Designing a minibinder for a RES family NAD+ phosphorylase

The target was a RES family NAD+ phosphorylase from Betaproteobacteria, possibly a single domain of the full protein. Its binding site was a largely hydrophobic surface formed by helices, a neighbouring strand and adjoining loops. Every structure and every judgement about binding here came from computation, and none from experiment.

Target sequence: MSRLPPADLASQPLVTISQDPASLARVSGHKSGEPYFGRHGANRFDDPRLPESNRFGTCYLGRSVVVAMAETVLHDEVAVNGEFKVALDELQRRYVVSFTGSPLTLADCTGVALKRMGLDGRFSADASYDETQQWSVAIHDHPRGVDGFLYMSRHINDDCAVVLFNRAKPKLRAARYDPLLSNADAASAIATLHVVPI

Starting minibinder, 87 residues: GFPNIARLERDGRRFLLIFADVDEDPETGDLLVAAVLAFVRERDPSTGEIRTRTFFFEVDARITLAQREASVEALLDELLEEIDAAR

Computed backbone of the complex, before any changes:
Amino acid sequence: MSRLPPADLASQPLVTISQDPASLARVSGHKSGEPYFGRHGANRFDDPRLPESNRFGTCYLGRSVVVAMAETVLHDEVAVNGEFKVALDELQRRYVVSFTGSPLTLADCTGVALKRMGLDGRFSADASYDETQQWSVAIHDHPRGVDGFLYMSRHINDDCAVVLFNRAKPKLRAARYDPLLSNADAASAIATLHVVPI
Amino acid sequence: GFPNIARLERDGRRFLLIFADVDEDPETGDLLVAAVLAFVRERDPSTGEIRTRTFFFEVDARITLAQREASVEALLDELLEEIDAAR
């Protein structure tokens, strides 16, 4: 059941976890400049508030290369005849980015912790972002000052994605950029998800 | 093109091999390939539609600079038994 954040969320404890940046991956169209914290307000957990100059920035990552690739390359697509058809050029222009840094404090928005906040699977999967963006704002503004939050991947239902707020920027940096098709984990994920180049 | 991509045609099927875990021998320029992502495009004889089968292989292969085509064909030969096997 999806709903808006309660007015008193800031006075309630958040369940948190500690996340090693080295366990995170991101798929990017760029070979430098990661982690990039976008502020355009269009993504599921982006800050929608105005003026745009006051928005917090967000960076979307996976807890695995599979999740990171699925969240980026597949977007909201569904398989057609069991295949996700993607232009070969789109795969050739992407990078798997790995990270290093200090532990991140993340709110846990999965499993029991998700249920305790009165949320359900729509948090990760709903095509409408109005409610999820308000939850992101409420979590960002919570006095705990978390670096971001953990949520269920919409493509890989038993694995997690992460959104980081720009306050996390000093805690991590890109360690390596691998061309997507030269990264063994990404190549395995392409086969597993049945991503077919066209 | 891209040095980690090979295209072959065999028995009316088109193969796209992507060398997904590759080092280069600095003395020879040869590719040392540990993983292959393989796509096999074929015509379904019952419907006439083109379909693609996808495989991920862990391998231990050398694609020699001097004999690139032969090396790639040998790698495909090694993989064909599994590609052709019923699963």

The starting binder met the target mainly through its strands. Binder Leu37, Thr54 and Phe56 covered the target helix bearing Ala187, Ser188, Ile190 and Ala191, while binder Thr52 and Phe39 lay against target Val196 and Pro197. Binder Ile5, Ile18 and Asp21 met target Gln92, Leu181 and Ala184, respectively, and binder Asn4 hydrogen-bonded to target Ser182. Each trial made one or more swaps in the best binder so far, called the template, and was compared with it.

Trial 1 combined I18F and I50M, and the modelled interface improved greatly. On the binder's second strand, Ile18 had rested against target Leu181, whereas Phe18 reached both Leu181 and Leu88. Position 50, on the fifth strand, had no lasting target contact before or after. Binder Ala20 gained packing against target Ser182 and Ala184, and binder Asp21 formed a backbone-to-backbone hydrogen bond with Ser182, although Asn4 lost its bond and Leu37 lost contact with target Ala191. An aromatic ring bridging two leucines was a plausible source of the gain, but neither swap was tested alone. Both entered the template.

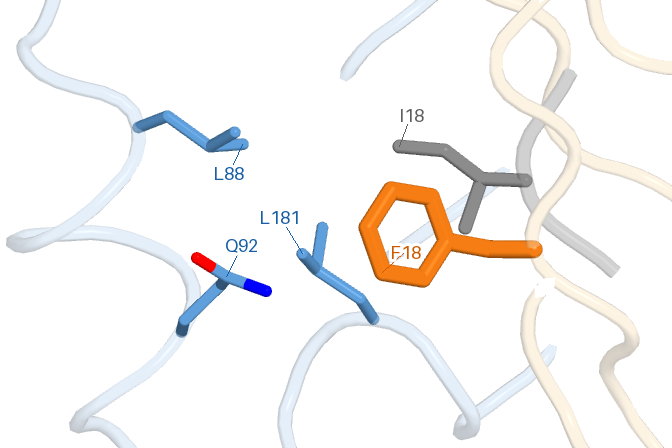
The I18F swap beside target Leu88, Gln92 and Leu181, with the old side chain in gray, the new one in orange and target residues in blue. Dashes in these pictures mark polar contacts in a single prediction; some don't hold up in repeat predictions, and the text doesn't count them.

Trial 2, T54F, scored far below the template and was dropped. On the fifth strand, Thr54 had nestled against target Ile190 and Ala191 and hydrogen-bonded to the backbone of target Val195. The variant could not be placed reliably on the target. Phenylalanine has no hydroxyl to make that bond, and its ring was probably too large for the space.

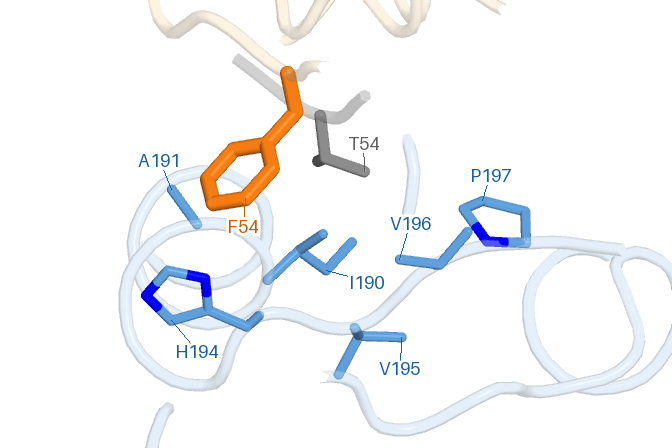
The T54F swap with target Ile190, Ala191, His194, Val195, Val196 and Pro197.

Trial 3 introduced I5M, which was predicted to be advantageous. Both side chains at this first-strand position only grazed target Gln92. Elsewhere, binder Asp21 gained a hydrogen bond to the backbone of target Ala184, so the benefit may have been indirect. Met5 was carried forward.

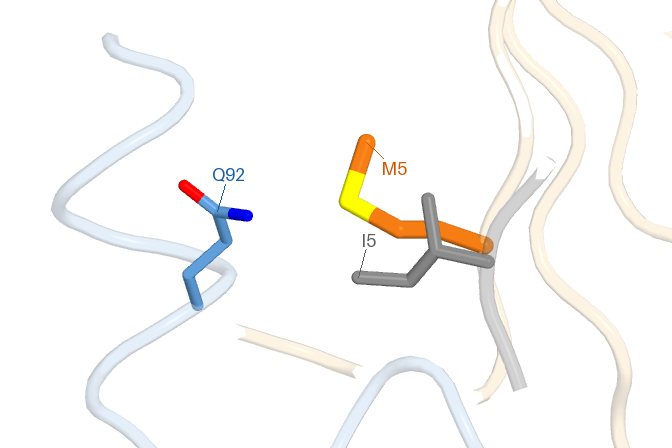
The I5M swap beside target Gln92.

In trial 4, G1D left the modelled interface essentially unchanged. Neither glycine nor aspartate at the binder's amino terminus kept contact with the target, so the added charge apparently had no partner there. The template retained Gly1.

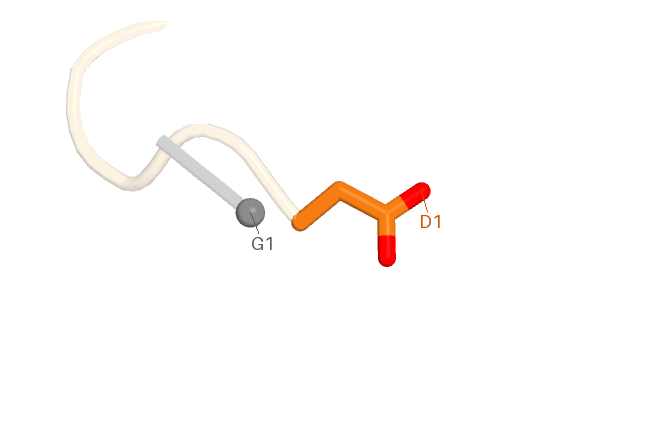
The G1D swap, with no target residue near enough to be drawn.

Trial 5 paired F19K with D21S, and the variant was predicted to bind much worse. Second-strand position 19 only brushed target Leu181 and Ser182 with either side chain. In the following loop, Asp21 had packed against target Ala184 and bonded to the backbones of Ser182 and Ala184, but Ser21 kept just a glancing contact with Ala184. Binder Ala20 traded its packing for a backbone bond with Ala184, and binder Thr54 lost its bond to target Val195. A loosened loop could explain the damage, though lysine might also have disturbed the binder's fold. Neither swap was kept.

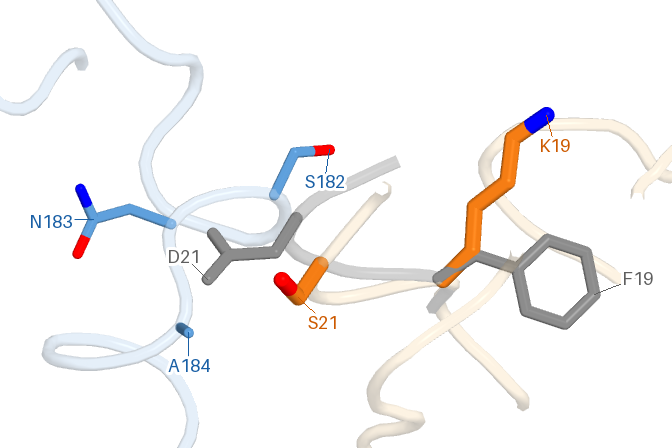
The F19K and D21S swaps with target Ser182, Asn183 and Ala184.

Trial 6, T52Y, was predicted to be tolerated, with no clear gain. On the fifth strand, Thr52 had leaned on target Val196, and tyrosine lay against Pro197 instead. Contact with target Leu88 passed from binder Phe18 to Phe39. Binder Ala20 exchanged packing on target Ala184 for a backbone bond to it, while Asp21 lost its backbone bond to target Ser182. These changes seemed to cancel, and Thr52 stayed.

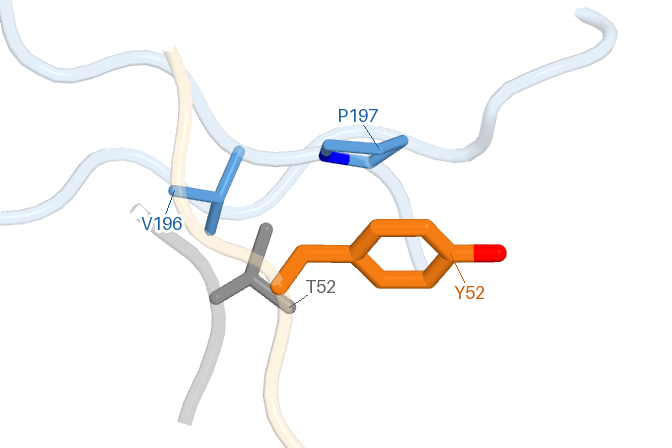
The T52Y swap beside target Val196 and Pro197.

With R7E and F18Q in trial 7, the modelled interface deteriorated sharply. First-strand Arg7 had skimmed target Leu88, while Glu7 made no persistent contact. Gln18 still met target Leu181 but no longer reached Leu88. Binder Ala20 lost its packing on target Ala184, Asp21 its bond to that residue, and Thr54 its packing on target Ile190. A polar amide probably suited the two leucines less than a ring did, although the charge reversal at position 7 may have contributed. Both swaps were discarded.

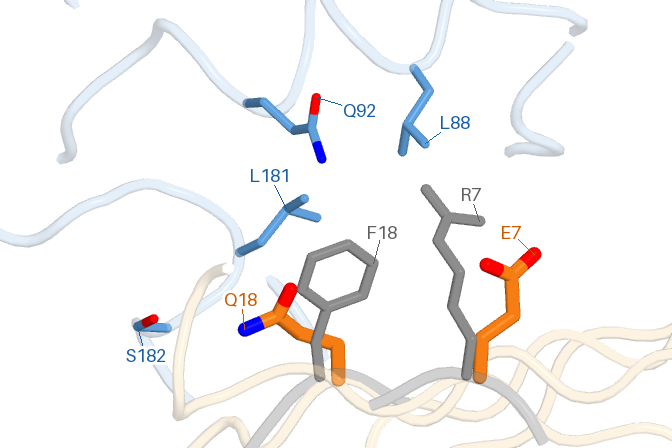
The R7E and F18Q swaps with target Leu88, Gln92, Leu181 and Ser182.

Trial 8 made the swap F55L and scored above the template. This fifth-strand residue had only marginal contact with target Ala191 in either form, so the contacts did not explain the gain. Leu55 joined the template.

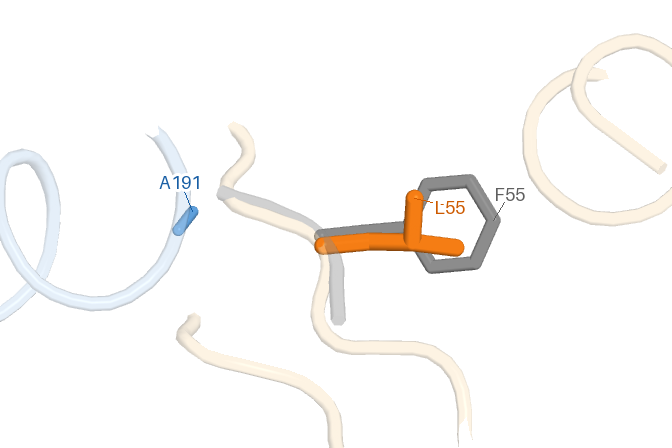
The F55L swap near target Ala191.

Trial 9, L37A, was predicted to be severely damaging. From the fourth strand, Leu37 had pressed against target Ala187 and Ile190, and with alanine no dependable bound arrangement emerged. Trimming the side chain to a methyl group probably left a gap in the hydrophobic interface. Leu37 was retained.

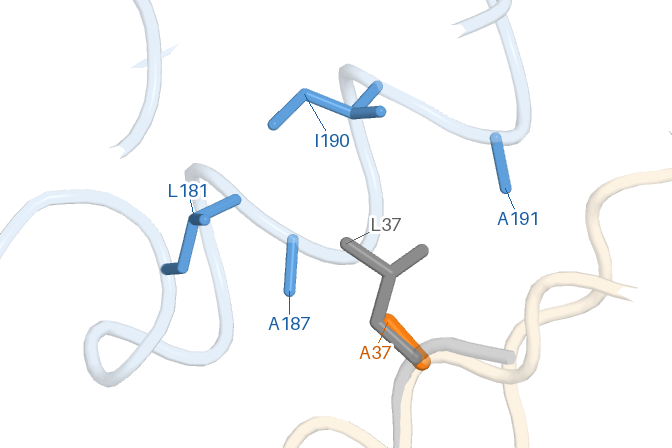
The L37A variant laid onto the earlier design's pose, with target Leu181, Ala187, Ile190 and Ala191.

In trial 10, the L16Y variant was predicted to bind worse. Leu16, on the second strand, had packed against target Leu88, whereas tyrosine found no stable contact. The longer, more rigid side chain with its polar tip may have been unable to settle in the same place. The template kept Leu16.

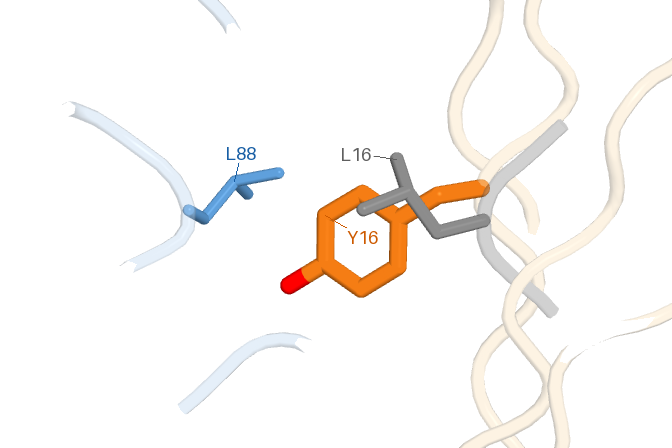
The L16Y swap beside target Leu88.

Trial 11, L37F, scored far below the template. Phenylalanine preserved the contacts with target Ala187 and Ile190 and added Leu181. However, binder Ala20 and Thr52 lost their packing on target Ala184 and Pro197, respectively, and binder Thr54 lost its bond to target Val195. The ring may have wedged the surfaces apart, gaining a local contact at the expense of those on either side. The swap was rejected.

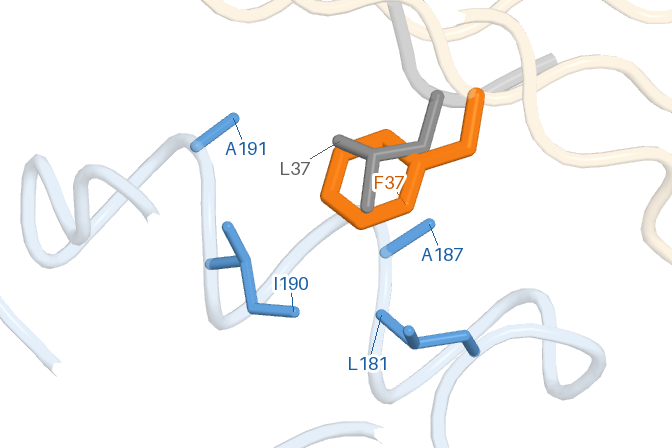
The L37F swap among target Leu181, Ala187, Ile190 and Ala191.

Trial 12 tested F2Y, which scored about level with the template. In the amino-terminal loop, Phe2 had made no sustained contact. Tyrosine lay against target Gln92, Pro179 and Leu181 and hydrogen-bonded to the Leu181 backbone. Why these additions brought no benefit was unclear, although ordering a flexible end can carry a cost. Phe2 remained.

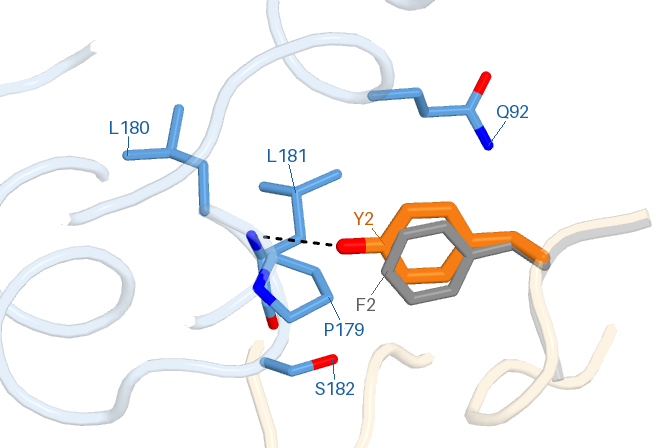
The F2Y swap with target Gln92, Pro179, Leu180, Leu181 and Ser182.

Trial 13 combined L16V and F39R, a pair expected to hurt binding badly. Binder Leu16 had met target Leu88, and fourth-strand Phe39 had covered target Ile190 and Pro197. The variant's position on the target was too uncertain to assign contacts. Valine may have been too short, and arginine may have put a charge against a nonpolar patch, but their effects could not be separated. Neither was adopted.

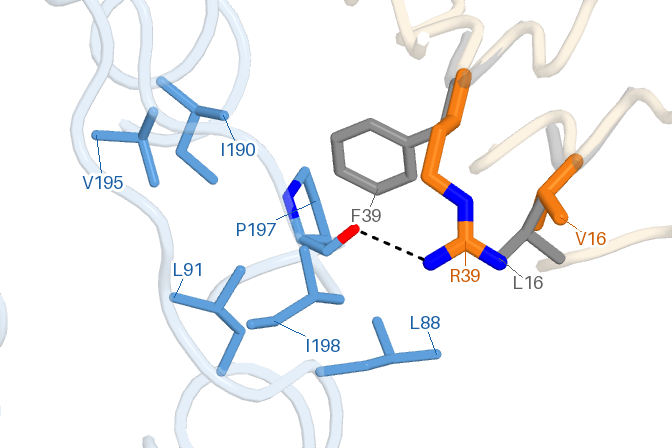
The L16V and F39R swaps with target Leu88, Leu91, Ile190, Val195, Pro197 and Ile198.

After F56L in trial 14, the modelled interface deteriorated. Leucine at this fifth-strand position kept the contacts with target Ala187 and Ser188 and added Ala191. Binder Ala20 gained a backbone bond with target Ala184 but lost its packing on Ser182 and Ala184, and binder Asp21 lost its backbone bond with Ser182. The flat ring may have seated the binder in a way that better supported those contacts. Phe56 stayed.

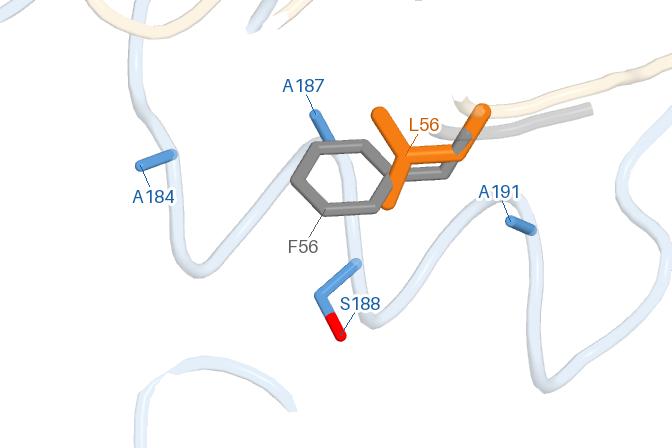
The F56L swap with target Ala184, Ala187, Ser188 and Ala191.

Trial 15, L37W, was predicted to bind far worse and was set aside. Leucine had fitted against target Ala187 and Ile190, but the tryptophan variant yielded no trustworthy placement. Together with the alanine and phenylalanine results, this suggested a space closely matched to leucine in size and shape.

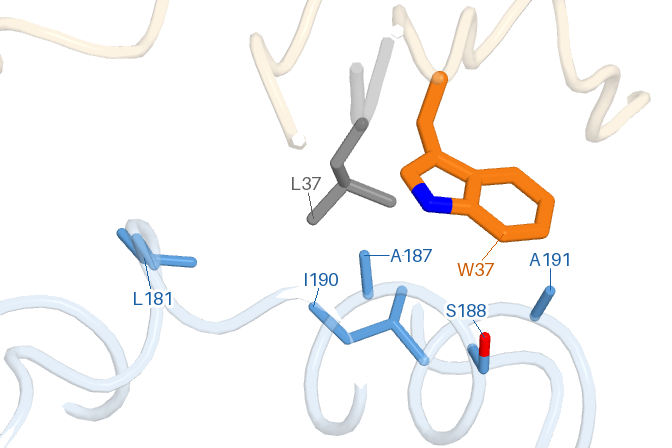
The L37W swap with target Leu181, Ala187, Ser188, Ile190 and Ala191.

The best design overall was the template from trial 8, carrying I5M, I18F, I50M and F55L. It scored far above the starting binder, and its interface was predicted with confidence.

Final sequence: GFPNMARLERDGRRFLLFFADVDEDPETGDLLVAAVLAFVRERDPSTGEMRTRTLFFEVDARITLAQREASVEALLDELLEEIDAAR

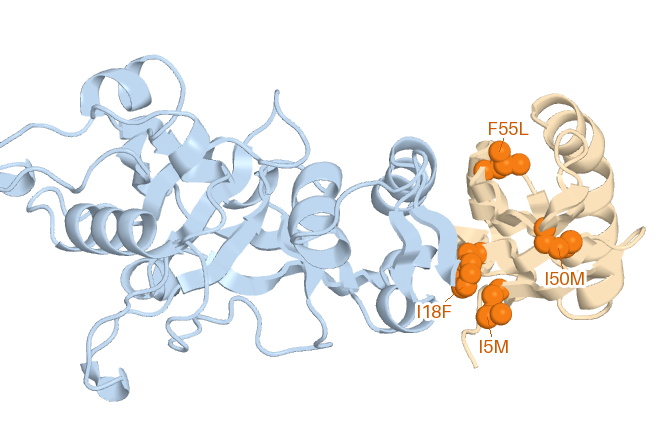
The whole final complex, with the target in pale blue, the binder in pale orange and side chains that differ from the start as orange spheres.

For this target, the predictions favored closely fitted hydrophobic side chains on the binder's strands, supported by hydrogen bonds to the target backbone. Binder Leu16 and aromatic Phe18 covered target Leu88, with Phe18 also reaching Gln92 and Leu181. Against the target helix, the preferred binder residues were a medium-sized aliphatic Leu37 on Ala187 and Ile190, and a flat Phe56 on Ala187 and Ser188. Binder Phe39 spanned target Ile190 and Pro197, while position 52 accepted threonine or tyrosine beside the target strand. The polar anchors were the small, hydroxyl-bearing Thr54, bonded to target Val195, and Asp21, which with Ala20 held target Ser182 and Ala184. Met5 and Leu55 were also favored, despite little direct contact.

The predictions argued against shrinking or enlarging binder Leu37, placing a bulky ring at position 16 or 54, and replacing the ring at 56 with leucine. Less certainly, because those swaps came in pairs, they disfavored polar or charged side chains at 18 and 39 and the loss of Asp21. Extra contacts alone were no guarantee of better predicted binding, especially when they came at the expense of existing packing and hydrogen bonds.